# Fitting an antibody Fv to an IS402-like domain from Luteibacter

An arginine-rich protein surface poses a mixed chemical problem: each arginine ends in a positive charge, but its stalk can also lie against nonpolar groups. The site on this target, an insertion element IS402-like domain-containing protein from Luteibacter, was largely helical and set its arginines among aromatic and aliphatic side chains. All structures and binding effects described here were computed, not measured.

Target sequence: MINDELWQQLAESLPGVPWGRKLHGKRDRAVFEVMAYLAVNGGHWFDVAPGGAGPSGLLCWRRYLAWREAGAWPELWRTLHAGLLAMGHGVAPRVPGHAVADMAPASFWASQRRSDAVAEAAG

Starting Fv: VH: EVKLEESGGGLVQPGGSMKLSCVASGITLSKYFVSWVRQSPEKGLEWVAEIFPLKPDEATHYAASVKGRFTISRDDSKSSVYLQMNNLRPEDTGIYYCTTLNLALEVFDYWGQGTSLTVSS VL: DIVLTQSPASLAVSLGQRATISCRASESLDLAGEDDLNWFQQRPGQPPKLLIYAASNLYSGVPARFSGSGSGTDFSLNIHPMEEDDTAMYFCQQMNKLPYTFGGGTKLEIK

The predicted pose of the binder on its target:
């Protein structure tokens, strides 16, 4: 789900990764694959099993927190969301406790409600 | 300078209770994951519990050996993390360290000096 | 739980020589080309001190005579040249899965 172009855009927004990002570069791309899955399909961070399918939900949640604390998450979310839309994927409904409720800001959810209201009126 | 200082250890009988404290200076503790790690000759280093920087209701994990008996909590206004230990067993004997998780590197980088707990008749 | 098995349990090395400590994980620690295996030093009466993170990366302030290598399930800590201050216990540690686990330790001393 994270193609090379989207990954390149995401990597540009990662904190402390100008050059020599060998330590976390491939792992962070795999983290975004998990985040993309959760954003599209819903689910809790900790429902993602550790091991063969990639990084665990706990690891992904810690990366999200680290990027949020660094101030990088708003741009990362905008980039990820734009990439998902370009591939024809919508964001899962807001469900308390699901990872997407953490990842998308309150302004995103307010914008979704407004868009739904406009579509209803037009229809 | 970051400094973590544990306190509250001592001698306690099996079945008893004890509360450990970890006081931080030089960092904003509310921004850090904090863990308790204990050490004994028999089991070596053993992770015990962690508390996350977010709201308390989603923020704790425990080792299976202590779940239901130990409670980790924090008071950010006092820059402190606590470990309430109930129904203590001899196998809980050891040196207890508080340590912080460096989220960028994903390692335990700051450690206190430890506080000693002995659970014995 | 991921079990980390260290060998040897005890090692005596002459000053200036190479010390090698091994750590084997019960399952692969590889996550997308990175291995979440850390090394700690613990001198008597002191807390653990981080030396190496992610298998091979030297933590800030750690002397270059310490190095880490390995991947998957097999990892090594190397100390060359051995100095008197290196007398300590050494532990490997994984952060891949809860519970976070440590190796049983290796006691290193001057021969």
């Amino acid at each position: 789900m994270i193609n090379d172009e989207l990954w390149q855009q995401l990597a540009e927004s990662l904190p402390g990764v100008p050059w020599g990002r060998k330590l976390h570069g491939k792992r962070d791309r795999a983290v975004f694959e998990v985040m993309a899955y959760l954003a599209v399909n819903g689910g809790h961070w900790f429902d993602v099993a550790p091991g063969g399918a990639g990084p665990s939900g706990l690891l992904c949640w810690r990366r999200y927190l680290a990027w949020r604390e660094a101030g990088a998450w708003p741009e990362l979310w905008r980039t990820l969301h734009a990439g998902l839309l370009a591939m024809g994927h919508g964001v899962a409904p807001r469900v308390p406790g699901h990872a997407v409720a953490d990842m998308a800001p309150a302004s995103f959810w307010a914008s979704q409600r407004r868009s739904d209201a406009v579509a209803e009126a037009a229809g | 300078e970051v400094k973590l200082e544990e306190s509250g250890g001592g001698l306690v009988q099996p079945g008893g209770s004890m509360k450990l404290s970890c006081v931080a200076s030089g960092i904003t503790l509310s921004k850090y994951f904090v863990s308790w790690v204990r050490q004994s000759p028999e089991k070596g280093l053993e992770w015990v519990a962690e508390i996350f920087p977010l709201k308390p209701d989603e923020a704790t994990h425990y080792a299976a050996s202590v779940k239901g008996r130990f409670t980790i909590s924090r008071d950010d206004s006092k820059s402190s993390v606590y470990l309430q230990m109930n129904n203590l067993r001899p196998e809980d004997t050891g040196i207890y360290y508080c340590t912080t998780l460096n989220l960028a590197l994903e390692v335990f980088d700051y450690w206190g000096q430890g506080t000693s707990l002995t659970v014995s008749s | 739980d991921i079990v980390l098995t260290q060998s040897p349990a005890s090692l005596a090395v002459s000053l200036g020589q190479r010390a090698t400590i091994s750590c084997r994980a019960s399952e692969s620690l590889d996550l997308a080309g990175e291995d979440d295996l850390n090394w700690f030093q613990q001198r008597p009466g002191q807390p653990p001190k981080l030396l190496i993170y992610a298998a091979s990366n030297l933590y800030s302030g750690v002397p270059a005579r310490f190095s880490g290598s390995g991947s998957g399930t097999d990892f090594s800590l190397n100390i060359h040249p051995m100095e008197e201050d290196d007398t300590a216990m050494y532990f490997c540690q994984q952060m891949n899965k809860l519970p976070y686990t440590f190796g049983g330790g290796t006691k290193l001393e001057i021969k």

The heavy and light chains were each numbered sequentially, without an antibody numbering scheme. Each trial was built on and compared with the reference, the best design up to that point.

## Trial 1: light A to L at position 32

With A to L at light position 32, the design was a better predicted binder and became the reference. In CDR-L1, alanine had rested against target K26 and R27. Leucine kept those contacts and reached target A30 and P55, so its larger nonpolar side chain probably filled available space. Elsewhere, heavy K31 gained a salt bridge to target E69, while heavy E106 lost one to target R27.

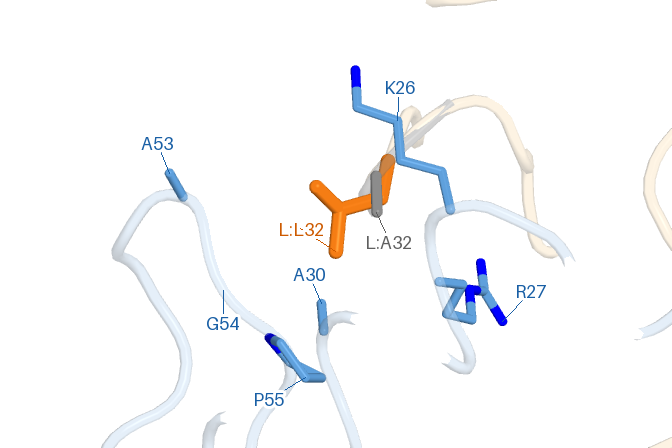
Light A32L beside target K26, R27, A30 and P55, with the old side chain gray, the new one orange and target residues blue. These views use one predicted model apiece and draw its polar contacts as dashes; the text counts only contacts that most of the models share.

## Trial 2: light L to Y at position 31

Changing L to Y at light position 31 was predicted to destabilize the complex greatly. This CDR-L1 leucine had lain against target R27 and made a backbone hydrogen bond to it. The variant could not be placed reliably, so a poor fit of the bulky ring remained only a possible cause.

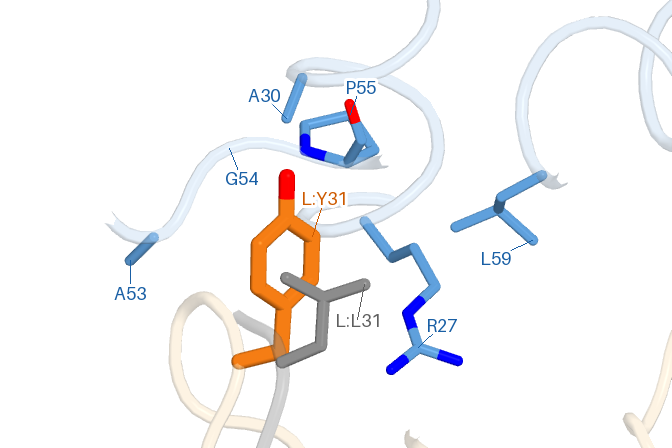
Light L31Y near target R27, P55 and L59.

## Trial 3: heavy F to P at position 52

The predicted effect of F to P at heavy position 52 was strongly positive, and the change was carried forward. Phenylalanine in CDR-H2 had touched target F46, L58 and W61, whereas proline touched only W61. However, heavy K55 now met target F46 and W61 and formed a salt bridge with target D102. Proline restricts the backbone, and it may have shaped the loop to present this neighbor.

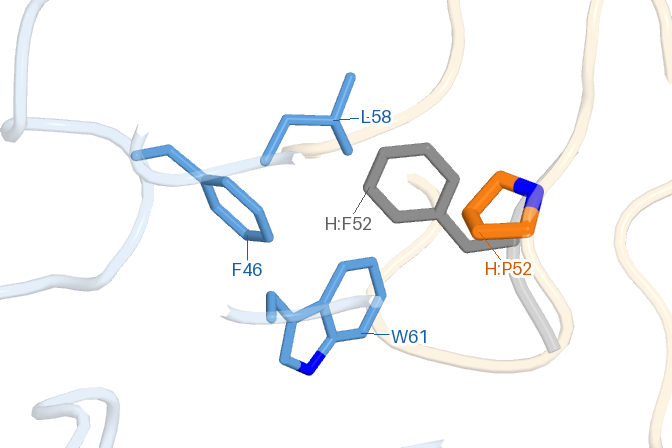
Heavy F52P with target F46, L58 and W61.

## Trial 4: heavy F to L at 33, L to T at 54 and L to K at 101

Together, F to L at heavy position 33, L to T at 54 and L to K at 101 made a far poorer predicted binder, which was discarded. In the reference, heavy F33 had covered target W61, R62 and L65, heavy L54 had touched W61, and heavy L101 had touched R62. No dependable arrangement emerged for the variant. Reduced nonpolar surface and a lysine near arginine were both plausible liabilities, but could not be separated.

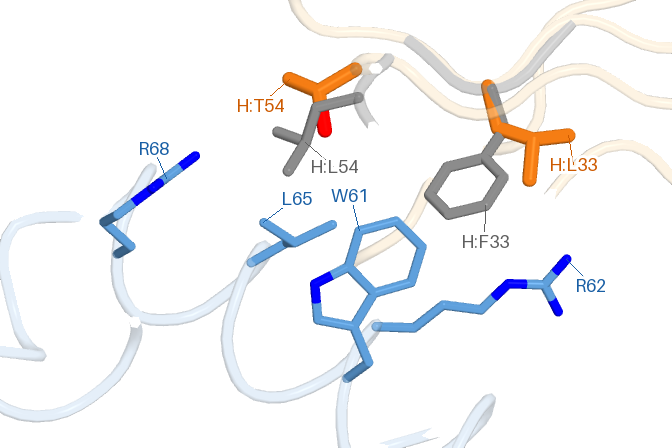
Heavy F33L and L54T, laid onto the reference pose, near target W61, R62, L65 and R68.

## Trial 5: light D to T at position 36

After D to T at light position 36, predicted binding was essentially unchanged, and the reference was retained. The CDR-L1 aspartate had formed salt bridges with target R21 and R27, while threonine only grazed R27. Backbone hydrogen bonds from light L31 and E34 to that arginine also disappeared. The contacts did not explain this tolerance, though exposed salt bridges often gain little over hydration.

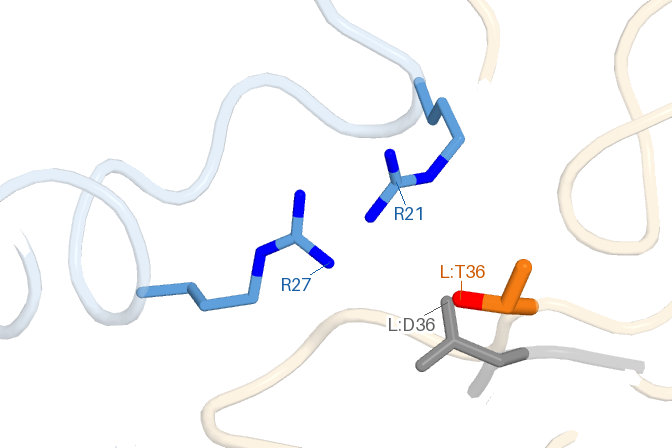
Light D36T beside target R21 and R27.

## Trial 6: heavy P to F at 52, E to S at 58 and A to V at 104

The variant with P to F at heavy position 52, E to S at 58 and A to V at 104 was predicted to bind far worse and was dropped. Previously, heavy P52 had met target W61, and heavy E58 had met target F46. Heavy A104 in CDR-H3 had touched target W19 and made a backbone hydrogen bond to target R63. The new pose was too uncertain to interpret. Undoing trial 3 probably contributed, but the cost of the other changes stayed unknown.

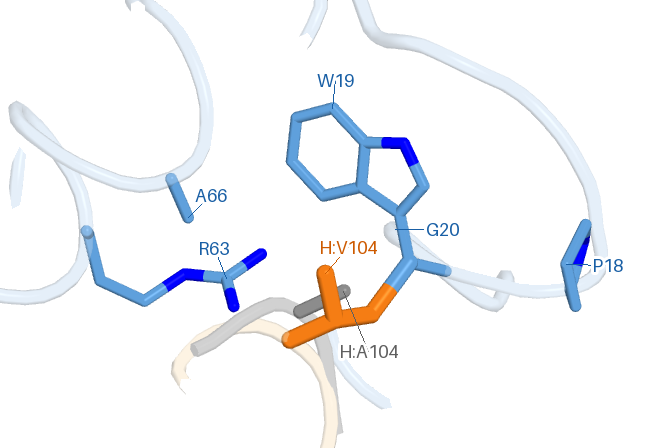
Heavy A104V near target W19, R63 and A66.

## Trial 7: light L to T at 31, D to Q at 35 and Y to I at 100

Combining L to T at light position 31, D to Q at 35 and Y to I at 100 had a large negative predicted effect, so none was kept. Threonine still touched target R27 but lacked leucine's backbone hydrogen bond. Neither residue at light 35 engaged the target consistently. In CDR-L3, isoleucine had no hydroxyl to replace tyrosine's hydrogen bond to target R62. Either loss could have mattered, as could heavy K55 leaving target F46.

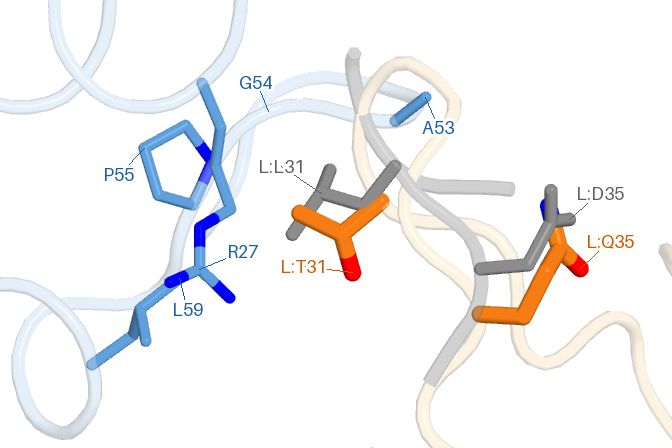
Light L31T and D35Q near target R27, P55 and L59.

## Trial 8: heavy P to T at position 52

P to T at heavy position 52 gave a poorer predicted binder, and proline stayed. Threonine preserved the contact with target W61, yet heavy K55 no longer lay against target F46 or W61. Since phenylalanine had also lacked those neighboring contacts, proline's advantage seemed to come from loop shape rather than small size alone.

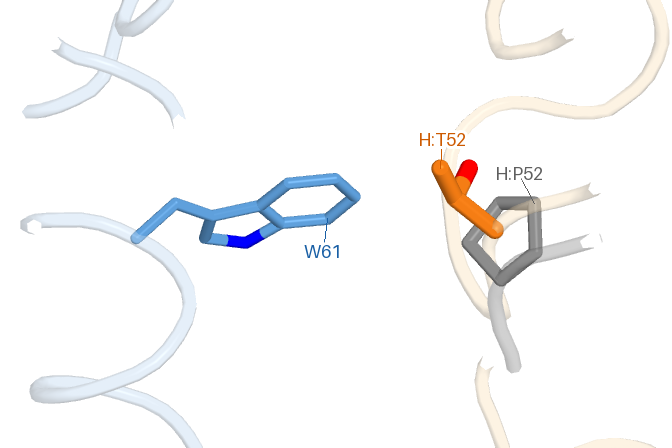
Heavy P52T against target W61.

## Trial 9: light L to P at position 31

With L to P at light position 31, the design was predicted to bind much worse and was set aside. Proline kept no lasting hold on the target, giving up both the nonpolar contact and the backbone hydrogen bond with R27. Light L32 gained a backbone hydrogen bond there, but heavy L103 lost its own to target R63. Taken with the tyrosine result, this suggested a position suited to leucine's flexible, aliphatic shape.

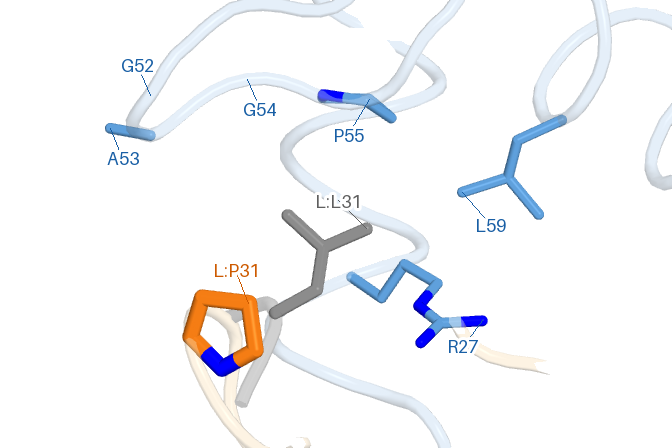
Light L31P near target R27, A53 and P55.

## Trial 10: heavy L to P at position 101

Replacing L with P at heavy position 101 was predicted to destabilize the complex, leaving the reference in place. Leucine in CDR-H3 had leaned on target R62, but proline made no persistent contact, and heavy L103 also left that arginine. The shorter side chain and constrained backbone may have disturbed the nonpolar cover around R62.

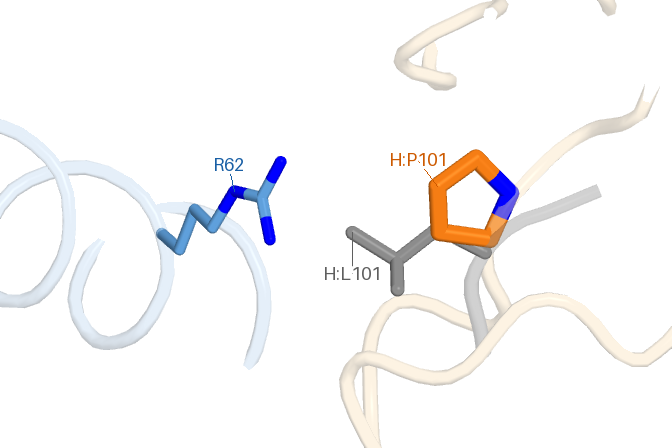
Heavy L101P near target R62.

## Trial 11: heavy K to F at position 55

The predicted effect of K to F at heavy position 55 was negative, so lysine was kept. It had lain along target F46 and W61 while pairing with target D102. Phenylalanine retained only W61, and heavy E58 also lost target F46. Lysine apparently suited this spot by offering both a hydrocarbon stalk for the rings and a charge for the aspartate.

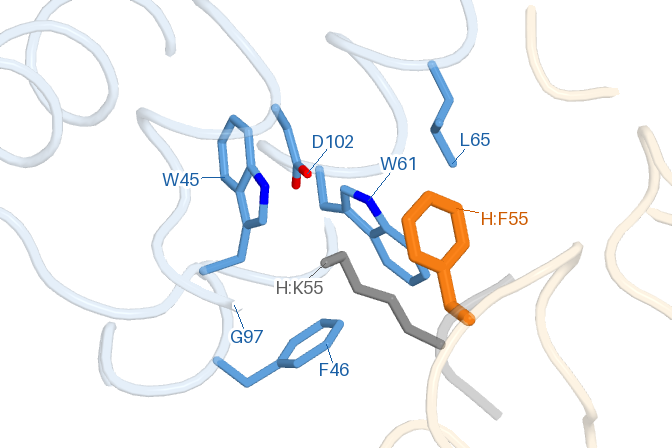
Heavy K55F with target F46, W61 and D102.

## Trial 12: heavy S to R at 30, heavy L to E at 54 and light D to N at 35

The combination of S to R at heavy position 30, L to E at heavy 54 and D to N at light 35 was predicted to stabilize the complex and became the reference. Heavy 30 and light 35 had no regular target partner before or after. Glutamate at heavy 54 kept leucine's contact with target W61, added L65 and formed a salt bridge with R68. That pairing was a plausible source of the gain, though no variant isolated it. As in trial 5, light L31 and E34 lost their backbone hydrogen bonds to target R27, which suggested these were dispensable.

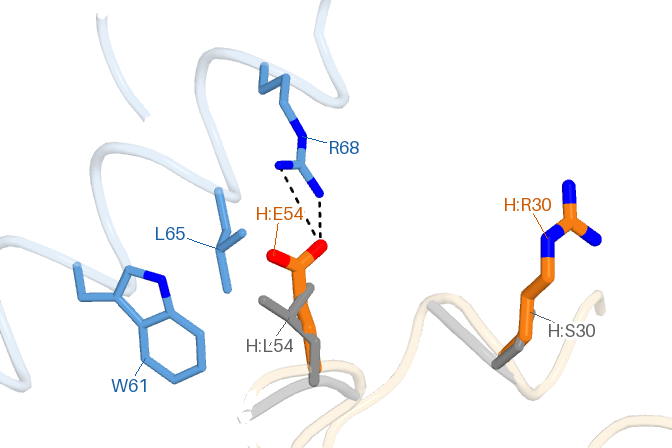
Heavy L54E and S30R with target W61, L65 and R68.

## Trial 13: heavy F to Y at position 33

F to Y at heavy position 33 produced a much poorer predicted binder and was not adopted. The CDR-H1 phenylalanine had sat against target W61, R62 and L65, and the variant yielded no trustworthy placement. Tyrosine adds only a hydroxyl, so this patch may have lacked room or a polar partner for it.

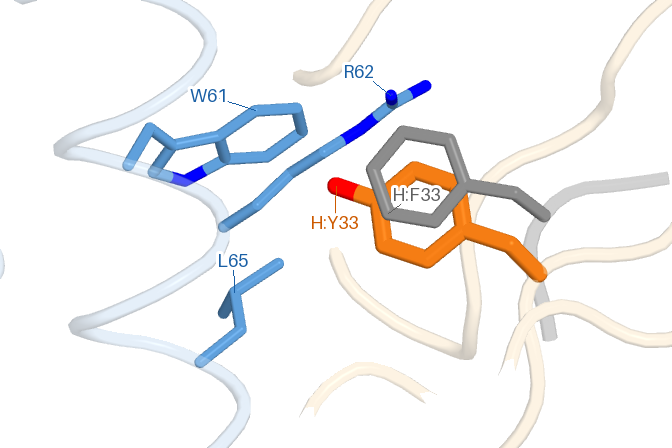
Heavy F33Y near target W61, R62 and L65.

## Trial 14: heavy A to S at 59, L to Y at 105 and E to K at 106

With A to S at heavy position 59, L to Y at 105 and E to K at 106, the design was predicted to bind worse, and the reference stood. Serine kept alanine's contact with target W61 but lost F46. Tyrosine touched target P18 and lacked leucine's backbone hydrogen bond to R21. Glutamate had formed salt bridges with target R62 and R63, whereas lysine put a positive charge near target R27. Repulsion was a likely contributor, although the changes were only tried together.

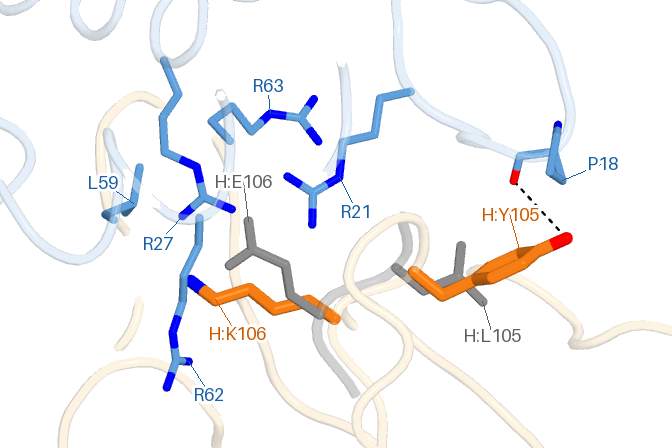
Heavy E106K and L105Y near target P18, R21, R27, R62 and R63.

## The final design and what the predictions favored

The design from trial 12 was the best overall, a far better predicted binder than the start, with a confidently modelled interface. It carried heavy S30R, F52P and L54E, and light A32L and D35N.

Final Fv: VH: EVKLEESGGGLVQPGGSMKLSCVASGITLRKYFVSWVRQSPEKGLEWVAEIPPEKPDEATHYAASVKGRFTISRDDSKSSVYLQMNNLRPEDTGIYYCTTLNLALEVFDYWGQGTSLTVSS VL: DIVLTQSPASLAVSLGQRATISCRASESLDLLGENDLNWFQQRPGQPPKLLIYAASNLYSGVPARFSGSGSGTDFSLNIHPMEEDDTAMYFCQQMNKLPYTFGGGTKLEIK

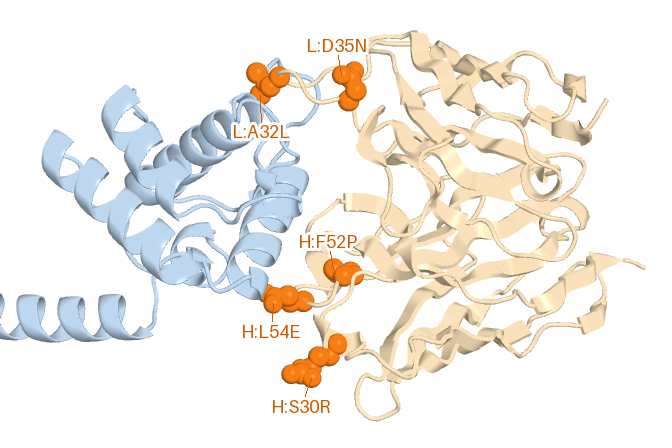
The final complex, with the target pale blue, the binder pale orange and side chains that differ from the start as orange spheres.

The predictions favored nonpolar cover for the target helix bearing W61, R62 and L65, supplied by phenylalanine at heavy 33 and leucine at heavy 101. In CDR-H2, they favored proline at heavy 52 and lysine at heavy 55, which spanned target F46, W61 and D102. Around target K26 and R27, leucines were preferred at light 31 and 32.

The target's arginines also took polar partners: heavy E54 for R68, heavy E106 for R62 and R63, and light Y100 for R62. Support for these came only from combined changes, and the salt bridges of light D36 appeared optional.

The predictions disfavored tyrosine at heavy 33 or light 31, proline at light 31 or heavy 101, phenylalanine or threonine at heavy 52, and phenylalanine at heavy 55. More tentatively, they argued against placing lysine among the target's arginines.